The target is a sensory rhodopsin transducer from Cytophagales, or possibly one domain of it. Its binding site is a face of β-strands and adjoining loops, with a hydrophobic patch bordered by lysines and arginines.

Target sequence: MMHGKTIWSFSAGRIPLNSHGPEPMFTSHDKISILNMTNRDADIAISIFYEDDREMDVKSIVVKSERLRKIRFNDLINPLPIPLDTPFSFVLVSSVPVIVQFSRVITAQRELAGIVVTPYYHPHE

The starting design is a 65-residue minibinder, two helices joined by an acidic loop: SEEEANDAFIAMALLKISIINYYSDNDGGSDDDGEGSEEERRMVRMAIPFLRAFAEYLDAQLAAQ

Predicted structure:
């Protein structure tokens, strides 16, 4: 039986604009945590979609076998960075089944705020 | 069903990811390419056998149906 999914999506990306406190711990961010518990590397394509007519952007990453990789959308600058404070959605496609968790941390003014969300995972074909 | 079993597996894996992230030093900060701190890597190495054992349990339950 398959354990995990190869296609994940999330519609509420928006990298927070402002941060307060020492970097990198207090840098506000949108992040995904990707667990690859298989014995093969996960080749991952993340398609980024915006509200306006700008072209879709595709990010490529690898999560090595038997690893948890945490990636801030703030750090995905190739081929193009994702603008701060700009709504986006993503579709993540992996070469092997993985587990994906989304989180957001906001450090602007006063208190740290965070959320953790499970992206939608699509049926395997 | 297989989908229900995979949903249960994913829920357990997400719980493990949340626990690892809570006890590592990266609630708002750490960006690495899957390397992580030594403690985080240790927790991942311990979590994988547990998740594999849970996956085997779920597979056995499906086979018994």

All structures and outcomes here are computed predictions, not measurements.

At the start, the binder's first helix lays Phe9, Ile10, Ala13, Leu14 and Ile17 across a surface that includes target Leu35, Met37, Leu68 and Ile99. Its second helix also covers target Met37 and Leu68. Each round is made from, and compared with, the best design so far, and mutated residues are always the binder's.

## Round 1: Asn21, Asn26, Leu51

According to the prediction, glutamine in place of both Asn21 and Asn26, with phenylalanine in place of Leu51, makes the binder far worse at holding the target. Originally, Asn21 hydrogen-bonds to target Ser33, Asn26 grazes target Lys31, and Leu51 rests on target Met37. The larger replacements may crowd these sites, but the variant cannot be placed reliably and no single mutation can be blamed.

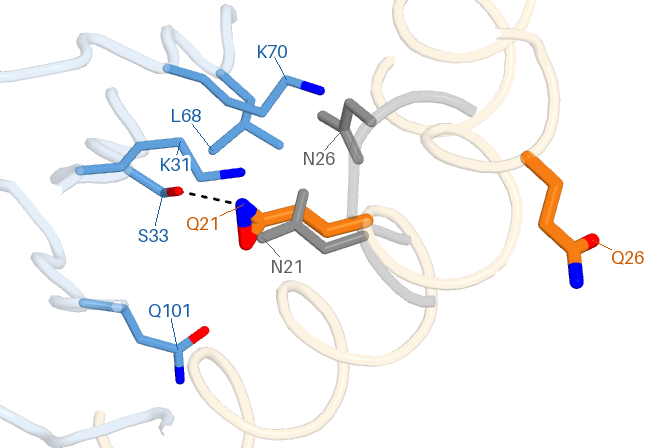
Glutamine in place of Asn21 and Asn26, with old side chains gray, new ones orange, and target Lys31, Ser33, Leu68, Lys70 and Gln101 blue. Each close-up shows one of several predicted models, with close polar atoms joined by dashes; only those that persist from model to model count as bonds in the text.

## Round 2: Ser24

For this binder, threonine in place of Ser24 is predicted to help binding. Serine only brushes target Lys70, whereas threonine hydrogen-bonds to it, perhaps because its methyl group helps orient the hydroxyl. The backbone of binder Asp31 also gains a hydrogen bond to target Arg69, although binder Phe9 and Ile10 lose their packing against target Ile99. Thr24 is carried forward.

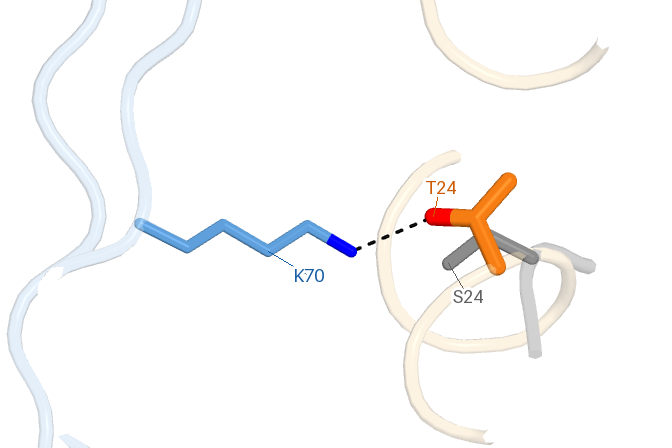
Threonine in place of Ser24, with target Lys70.

## Round 3: Glu2, Leu14, Asp32

Predicted affinity is severely compromised by tyrosine in place of Glu2, phenylalanine in place of Leu14 and histidine in place of Asp32. Glu2 had leaned on target Met1 and Asp32 had skimmed target Arg69, while Leu14 fitted among target Ile99, Gln101 and Thr118. An aromatic ring may be too bulky there, but no dependable complex emerges to confirm this. The mutations are dropped.

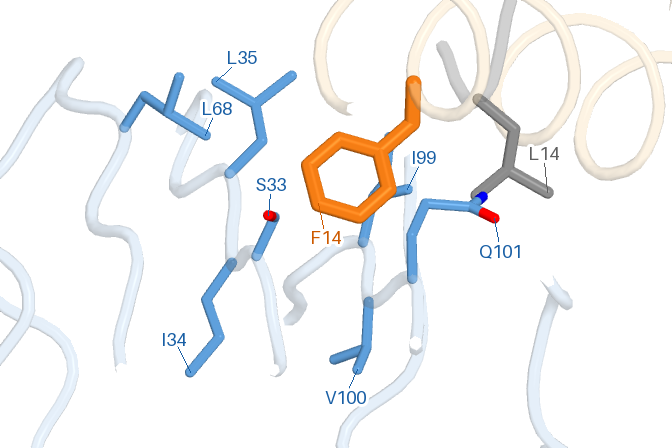
Phenylalanine in place of Leu14, with target residues including Leu35, Ile99 and Gln101.

## Round 4: Asp25

Asparagine in place of Asp25 makes the modelled binder much worse at holding the target. Aspartate forms salt bridges with target Lys31 and Lys70; with asparagine, the binder has no clear placement. The two side chains are almost the same size, so the negative charge is probably what matters. Asp25 stays.

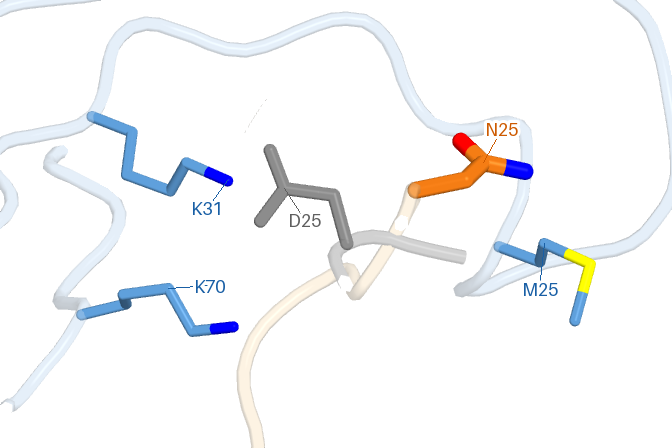
Asparagine in place of Asp25, with target Met25, Lys31 and Lys70.

## Round 5: Glu38, Glu40, Phe50

Together, proline in place of Glu38, glutamine in place of Glu40 and isoleucine in place of Phe50 help predicted binding. Glu40 had formed a salt bridge with target Lys70. Gln40 hydrogen-bonds to that lysine, lies against target Leu68 and bonds to its backbone, plausibly because an amide can both donate and accept hydrogen bonds.

Target Lys70 also trades its bonds with binder Thr24 and Asp25 for a salt bridge with binder Asp31. Positions 38 and 50 make no lasting target contact but could influence the fold, so the credit belongs to the set. All three are kept.

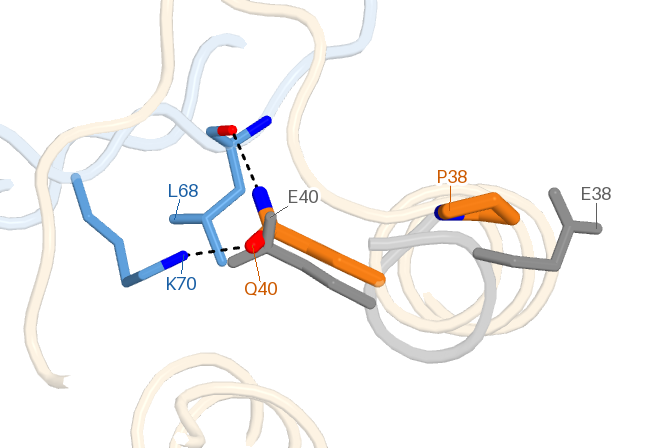
Glutamine in place of Glu40 and proline in place of Glu38, with target Leu68 and Lys70.

## Round 6: Lys16, Glu56

Computed affinity improves with leucine in place of Lys16 and alanine in place of Glu56. Neither position engages the target before or after, so these helix-favoring residues may act through the binder's fold. Elsewhere, binder Thr24 and Asp25 recover their bonds to target Lys70, while binder Asp31 loses its salt bridge. Both mutations are carried forward.

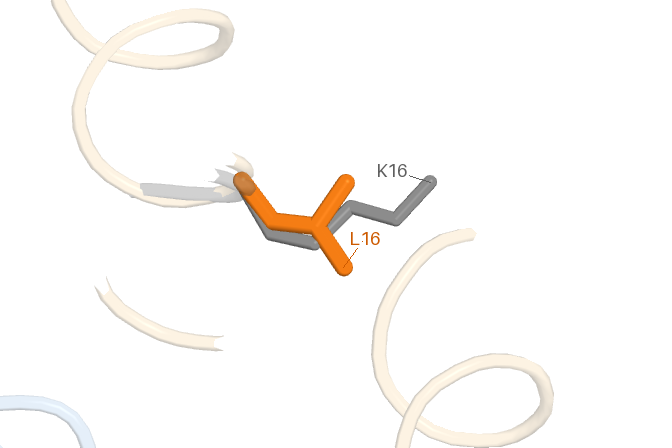
Leucine in place of Lys16, with no target residue close enough to draw.

## Round 7: Ser18, Ala55

According to the prediction, glycine in place of Ser18 and leucine in place of Ala55 loosen the binder's hold. Glycine gives up serine's hydrogen bond to target Gln101 and may destabilize the helix. Leucine touches target His3 as alanine did, but its bulk might explain why binder Asp59 loses its hydrogen bond to that histidine. Neither is kept.

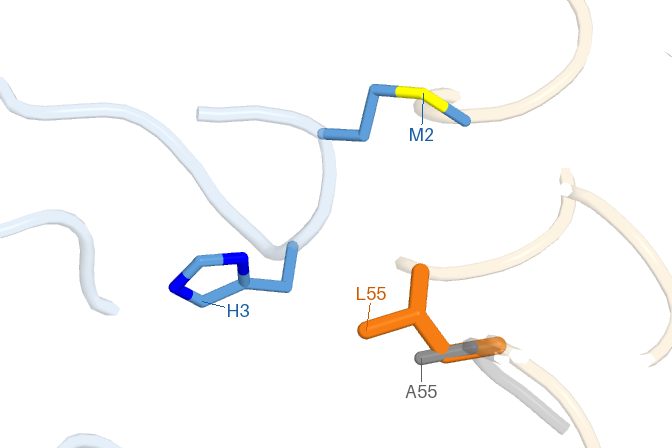
Leucine in place of Ala55, with target Met2 and His3.

## Round 8: Leu15, Asn26

Arginine in place of Leu15, with lysine in place of Asn26, is expected to hinder binding greatly. Leu15 had no regular target partner and Asn26 only grazed target Met25, so the contacts do not explain why the variant lacks a reliable fit. The pair is discarded.

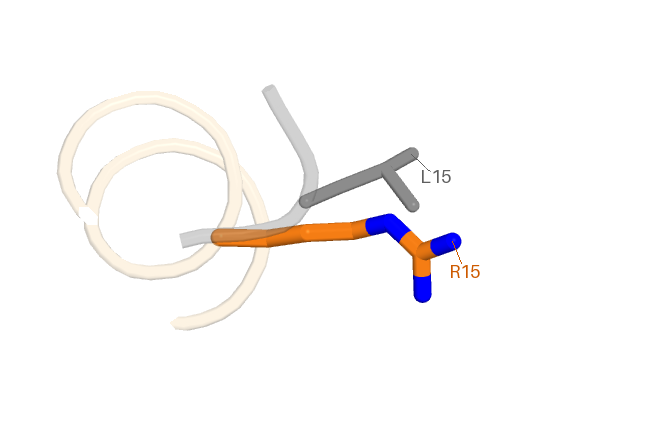
Arginine in place of Leu15, overlaid on the earlier design's pose, with no target residue in range.

## Round 9: Glu39, Pro49

Predicted affinity is essentially unaltered by leucine in place of Glu39 and alanine in place of Pro49. Neither of these second-helix positions holds the target in either version. Binder Ile48 gains packing against target Leu35 and Met37, perhaps offsetting lost contacts between the binder's loop and target Arg69 and Ile71. The best design so far stands.

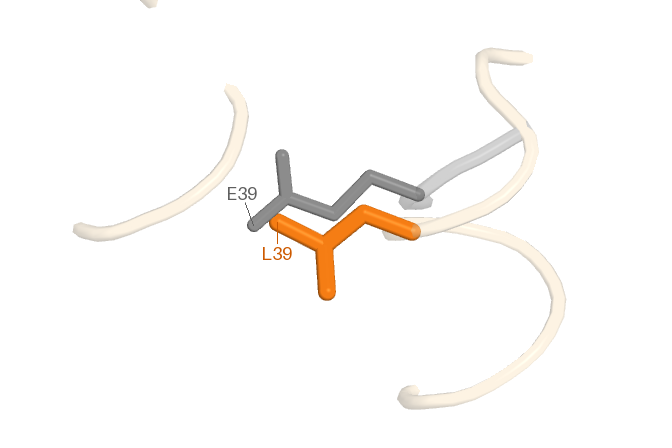
Leucine in place of Glu39, with no target residue near enough to show.

## Round 10: Asn26

Lysine in place of Asn26 leaves the modelled binder no better or worse at holding the target. Either residue just brushes target Met25, and target Lys70 switches from binder Thr24 and Asp25 to binder Asp31. The mutation is not kept, but its mildness points to Arg15 as the problem in round 8.

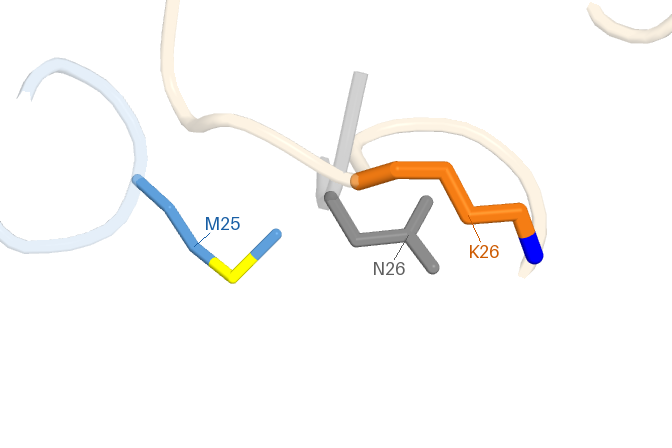
Lysine in place of Asn26, with target Met25.

## Round 11: Glu2, Asp59

For this binder, serine in place of Glu2 with histidine in place of Asp59 is predicted to be binding-neutral. Serine loses touch with target Met1, while histidine preserves the hydrogen bond to target His3, suggesting that this bond needs no negative charge. Neither is adopted.

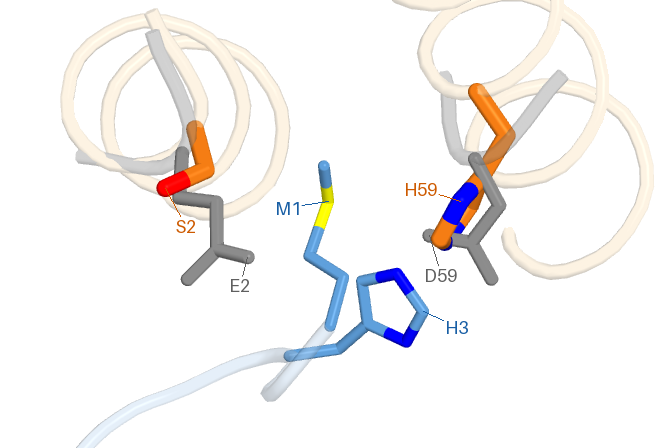
Histidine in place of Asp59 and serine in place of Glu2, with target Met1 and His3.

## Round 12: Thr24, Ser30

Computed affinity is compromised by aspartate in place of both Thr24 and Ser30. Position 24 exchanges hydrogen bonds to target Lys70 for a salt bridge. Ser30 had touched target Ile71 and hydrogen-bonded to target Asp75 and the Arg72 backbone; Asp30 merely skims target Arg69 and Lys70. Binder Asp25 also cedes its salt bridges to binder Asp27, suggesting that the extra acids rearrange the loop. Both are dropped.

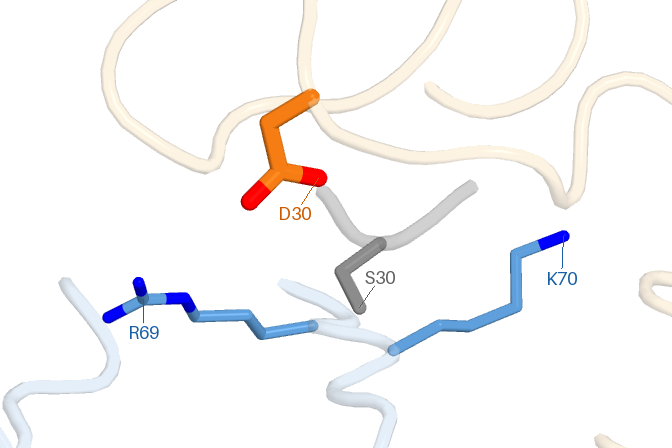
Aspartate in place of Ser30, with target Arg69 and Lys70 and the old binder overlaid on the new pose.

## Round 13: Ile19, Asp32, Pro49

In the prediction, glutamate in place of Ile19, asparagine in place of Asp32 and alanine in place of Pro49 make the binder far worse at holding the target. Position 32 loses its backbone hydrogen bond to target Arg69, and binder Thr24 loses its bonds to target Lys70. Positions 19 and 49 have no steady target partner before or after. Since Ala49 was tolerated in round 9, suspicion falls on the other two. None is kept.

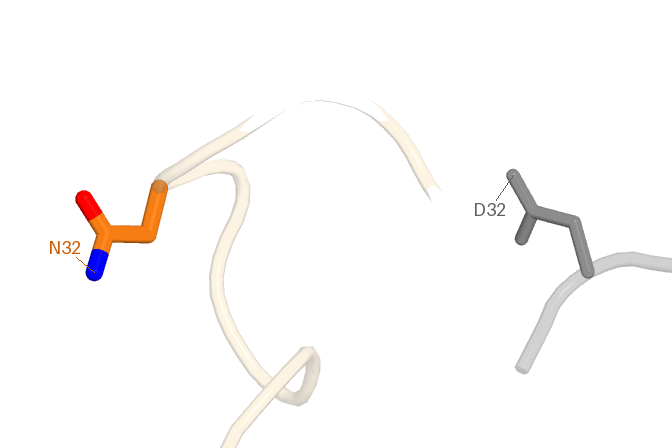
Asparagine in place of Asp32, with the old binder overlaid on the new pose and no target residue in range.

## Round 14: Ala8, Leu15, Asn26

Arginine in place of both Ala8 and Leu15, with lysine in place of Asn26, strongly hinders predicted binding. Of the original residues, only Asn26 has even a light hold on the target, at Met25, yet the variant cannot be positioned with confidence. Arg15 is again suspect, perhaps because it disturbs packing within the binder. The set is discarded.

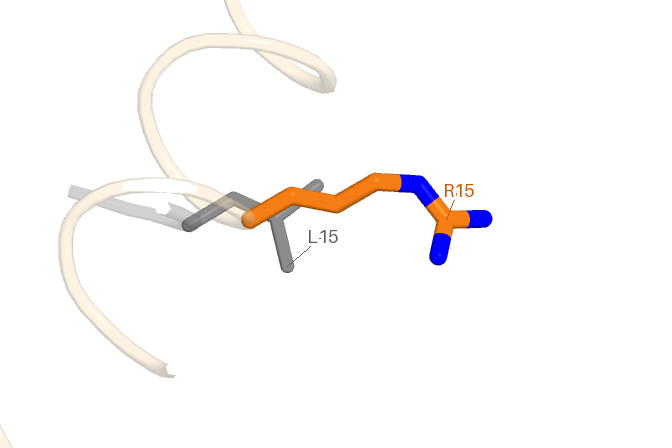
Arginine in place of Leu15, superimposed on the earlier pose, with no target residue nearby.

## Round 15: Ala8, Leu15, Asp32

Expected affinity is severely compromised by arginine in place of both Ala8 and Leu15, with asparagine in place of Asp32. Only Asp32 had held the target, through its backbone bond to Arg69, and no trustworthy complex remains. Every variant containing Arg15 has fared this way, although that mutation has not been tested alone. The best design so far is unchanged.

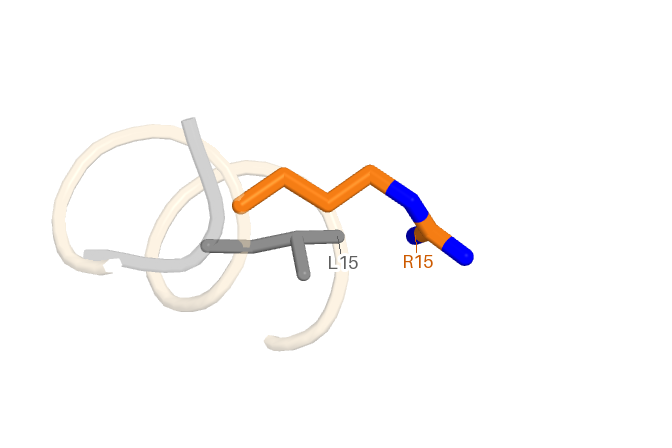
Arginine in place of Leu15, laid onto the earlier pose, with no target residue close enough to draw.

## Round 16: Ser30, Asp32, Gln61

According to the prediction, aspartate in place of Ser30, asparagine in place of Asp32 and glutamate in place of Gln61 leave the binder's hold about the same. Positions 30 and 32 release the target, binder Asp31 loses hydrogen bonds to target Arg69 and Lys70, and position 61 remains unengaged. Those loop bonds appear dispensable here, which shifts suspicion toward Asp24 in round 12. The mutations are not retained.

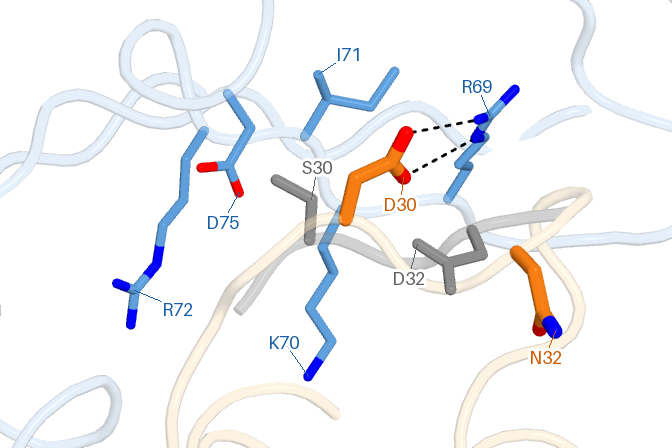
Aspartate in place of Ser30 and asparagine in place of Asp32, with target Arg69, Lys70, Ile71, Arg72 and Asp75.

## Round 17: Glu2, Asp31, Glu35

Aspartate in place of Glu2, glutamate in place of Asp31 and leucine in place of Glu35 greatly hinder modelled binding. Asp31 had nestled against target Arg69 and Lys70, hydrogen-bonding to both; the longer glutamate only grazes Arg69. Leucine cannot keep Glu35's salt bridge to target Arg67, and Asp2 scarcely reaches target Met1. Because position 2 tolerated serine, the loop mutations are the likelier causes. All are dropped.

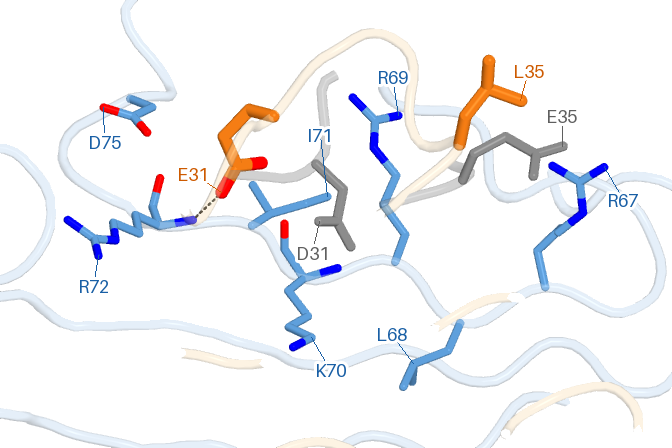
Glutamate in place of Asp31 and leucine in place of Glu35, with target residues including Arg67, Arg69 and Lys70.

## Round 18: Asp32

Predicted affinity is about unaltered by asparagine in place of Asp32. The backbone bond to target Arg69 disappears, and target Lys70 again switches to binder Asp31. The mutation is not kept, but it leaves Glu19 as the probable cause in round 13, possibly through placing a charge in the binder's hydrophobic packing.

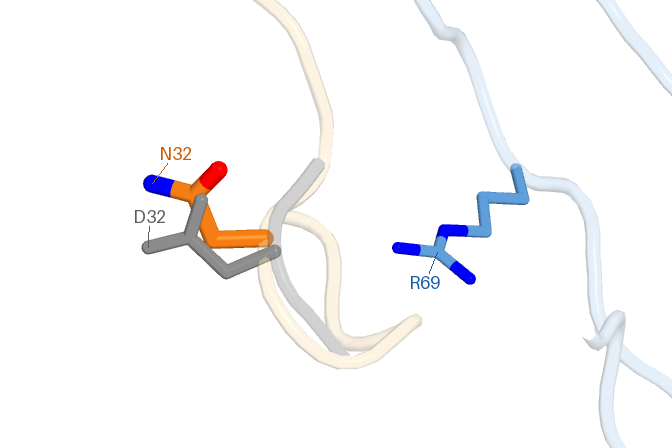
Asparagine in place of Asp32, with target Arg69.

## Round 19: Glu2, Asp33, Leu51

Arginine in place of Glu2, asparagine in place of Asp33 and lysine in place of Leu51 are predicted to make the binder far worse at holding the target. Glu2 had touched target Met1, Asp33 had brushed target Lys64 and Arg69, and Leu51 had covered target Met37. Lysine probably suits that nonpolar contact poorly, though without a reliable complex the cause remains uncertain. None is kept.

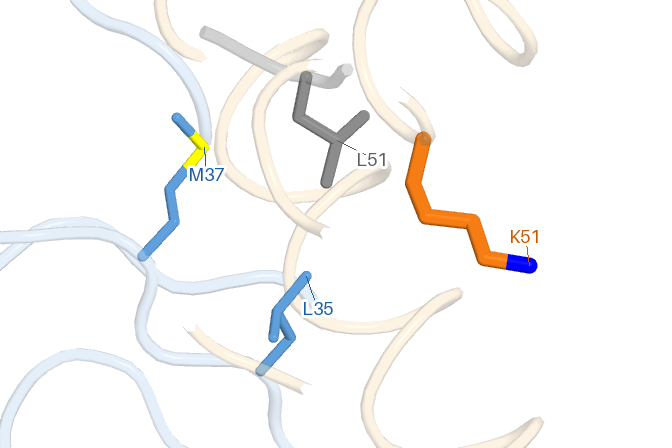
Lysine in place of Leu51, overlaid on the earlier pose, with target Leu35 and Met37.

## What the target favors

The best design overall comes from round 6 and is predicted to bind far better than the start. It carries Leu16, Thr24, Pro38, Gln40, Ile50 and Ala56.

Final sequence: SEEEANDAFIAMALLLISIINYYTDNDGGSDDDGEGSPEQRRMVRMAIPILRAFAAYLDAQLAAQ

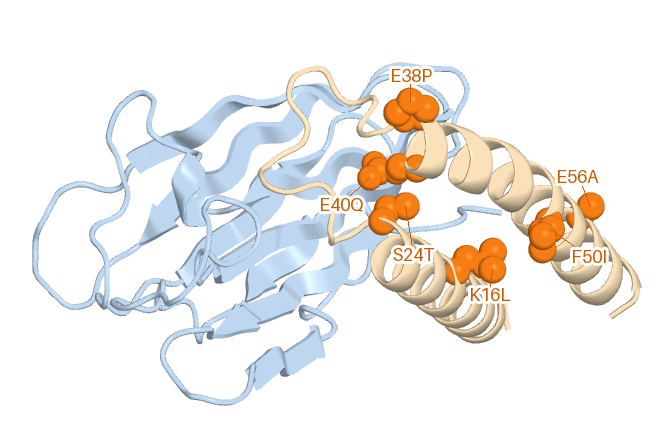
The whole final complex, with the target pale blue, the binder pale orange and side chains that differ from the start as orange spheres.

The predictions favor a hydrophobic center with a polar rim. Binder Phe9, Ile10, Leu14, Ile17, Ile20, Val44 and Leu51 cover the patch around target Leu35, Met37, Leu68 and Ile99, although most were never varied. Beside them, the short polar side chains of binder Ser18 and Asn21 bond to target Gln101 and Ser33.

At the target's basic edge, single mutations give the clearest evidence: threonine is favored at binder position 24, beside target Lys70, and a negative charge at 25, for target Lys31 and Lys70. Grouped mutations suggest an amide at 40, a short acid at 31 and glutamate at 35, facing target Arg67.

The predictions also favor keeping binder positions 15 and 19 hydrophobic, even without steady target contact, whereas 2, 26, 32 and 59 tolerate some change. They argue against neutralizing Asp25 and, less certainly, against an acid at 24, glycine at 18, larger side chains at 14, 21 or 55, and aromatic or positively charged residues at 51.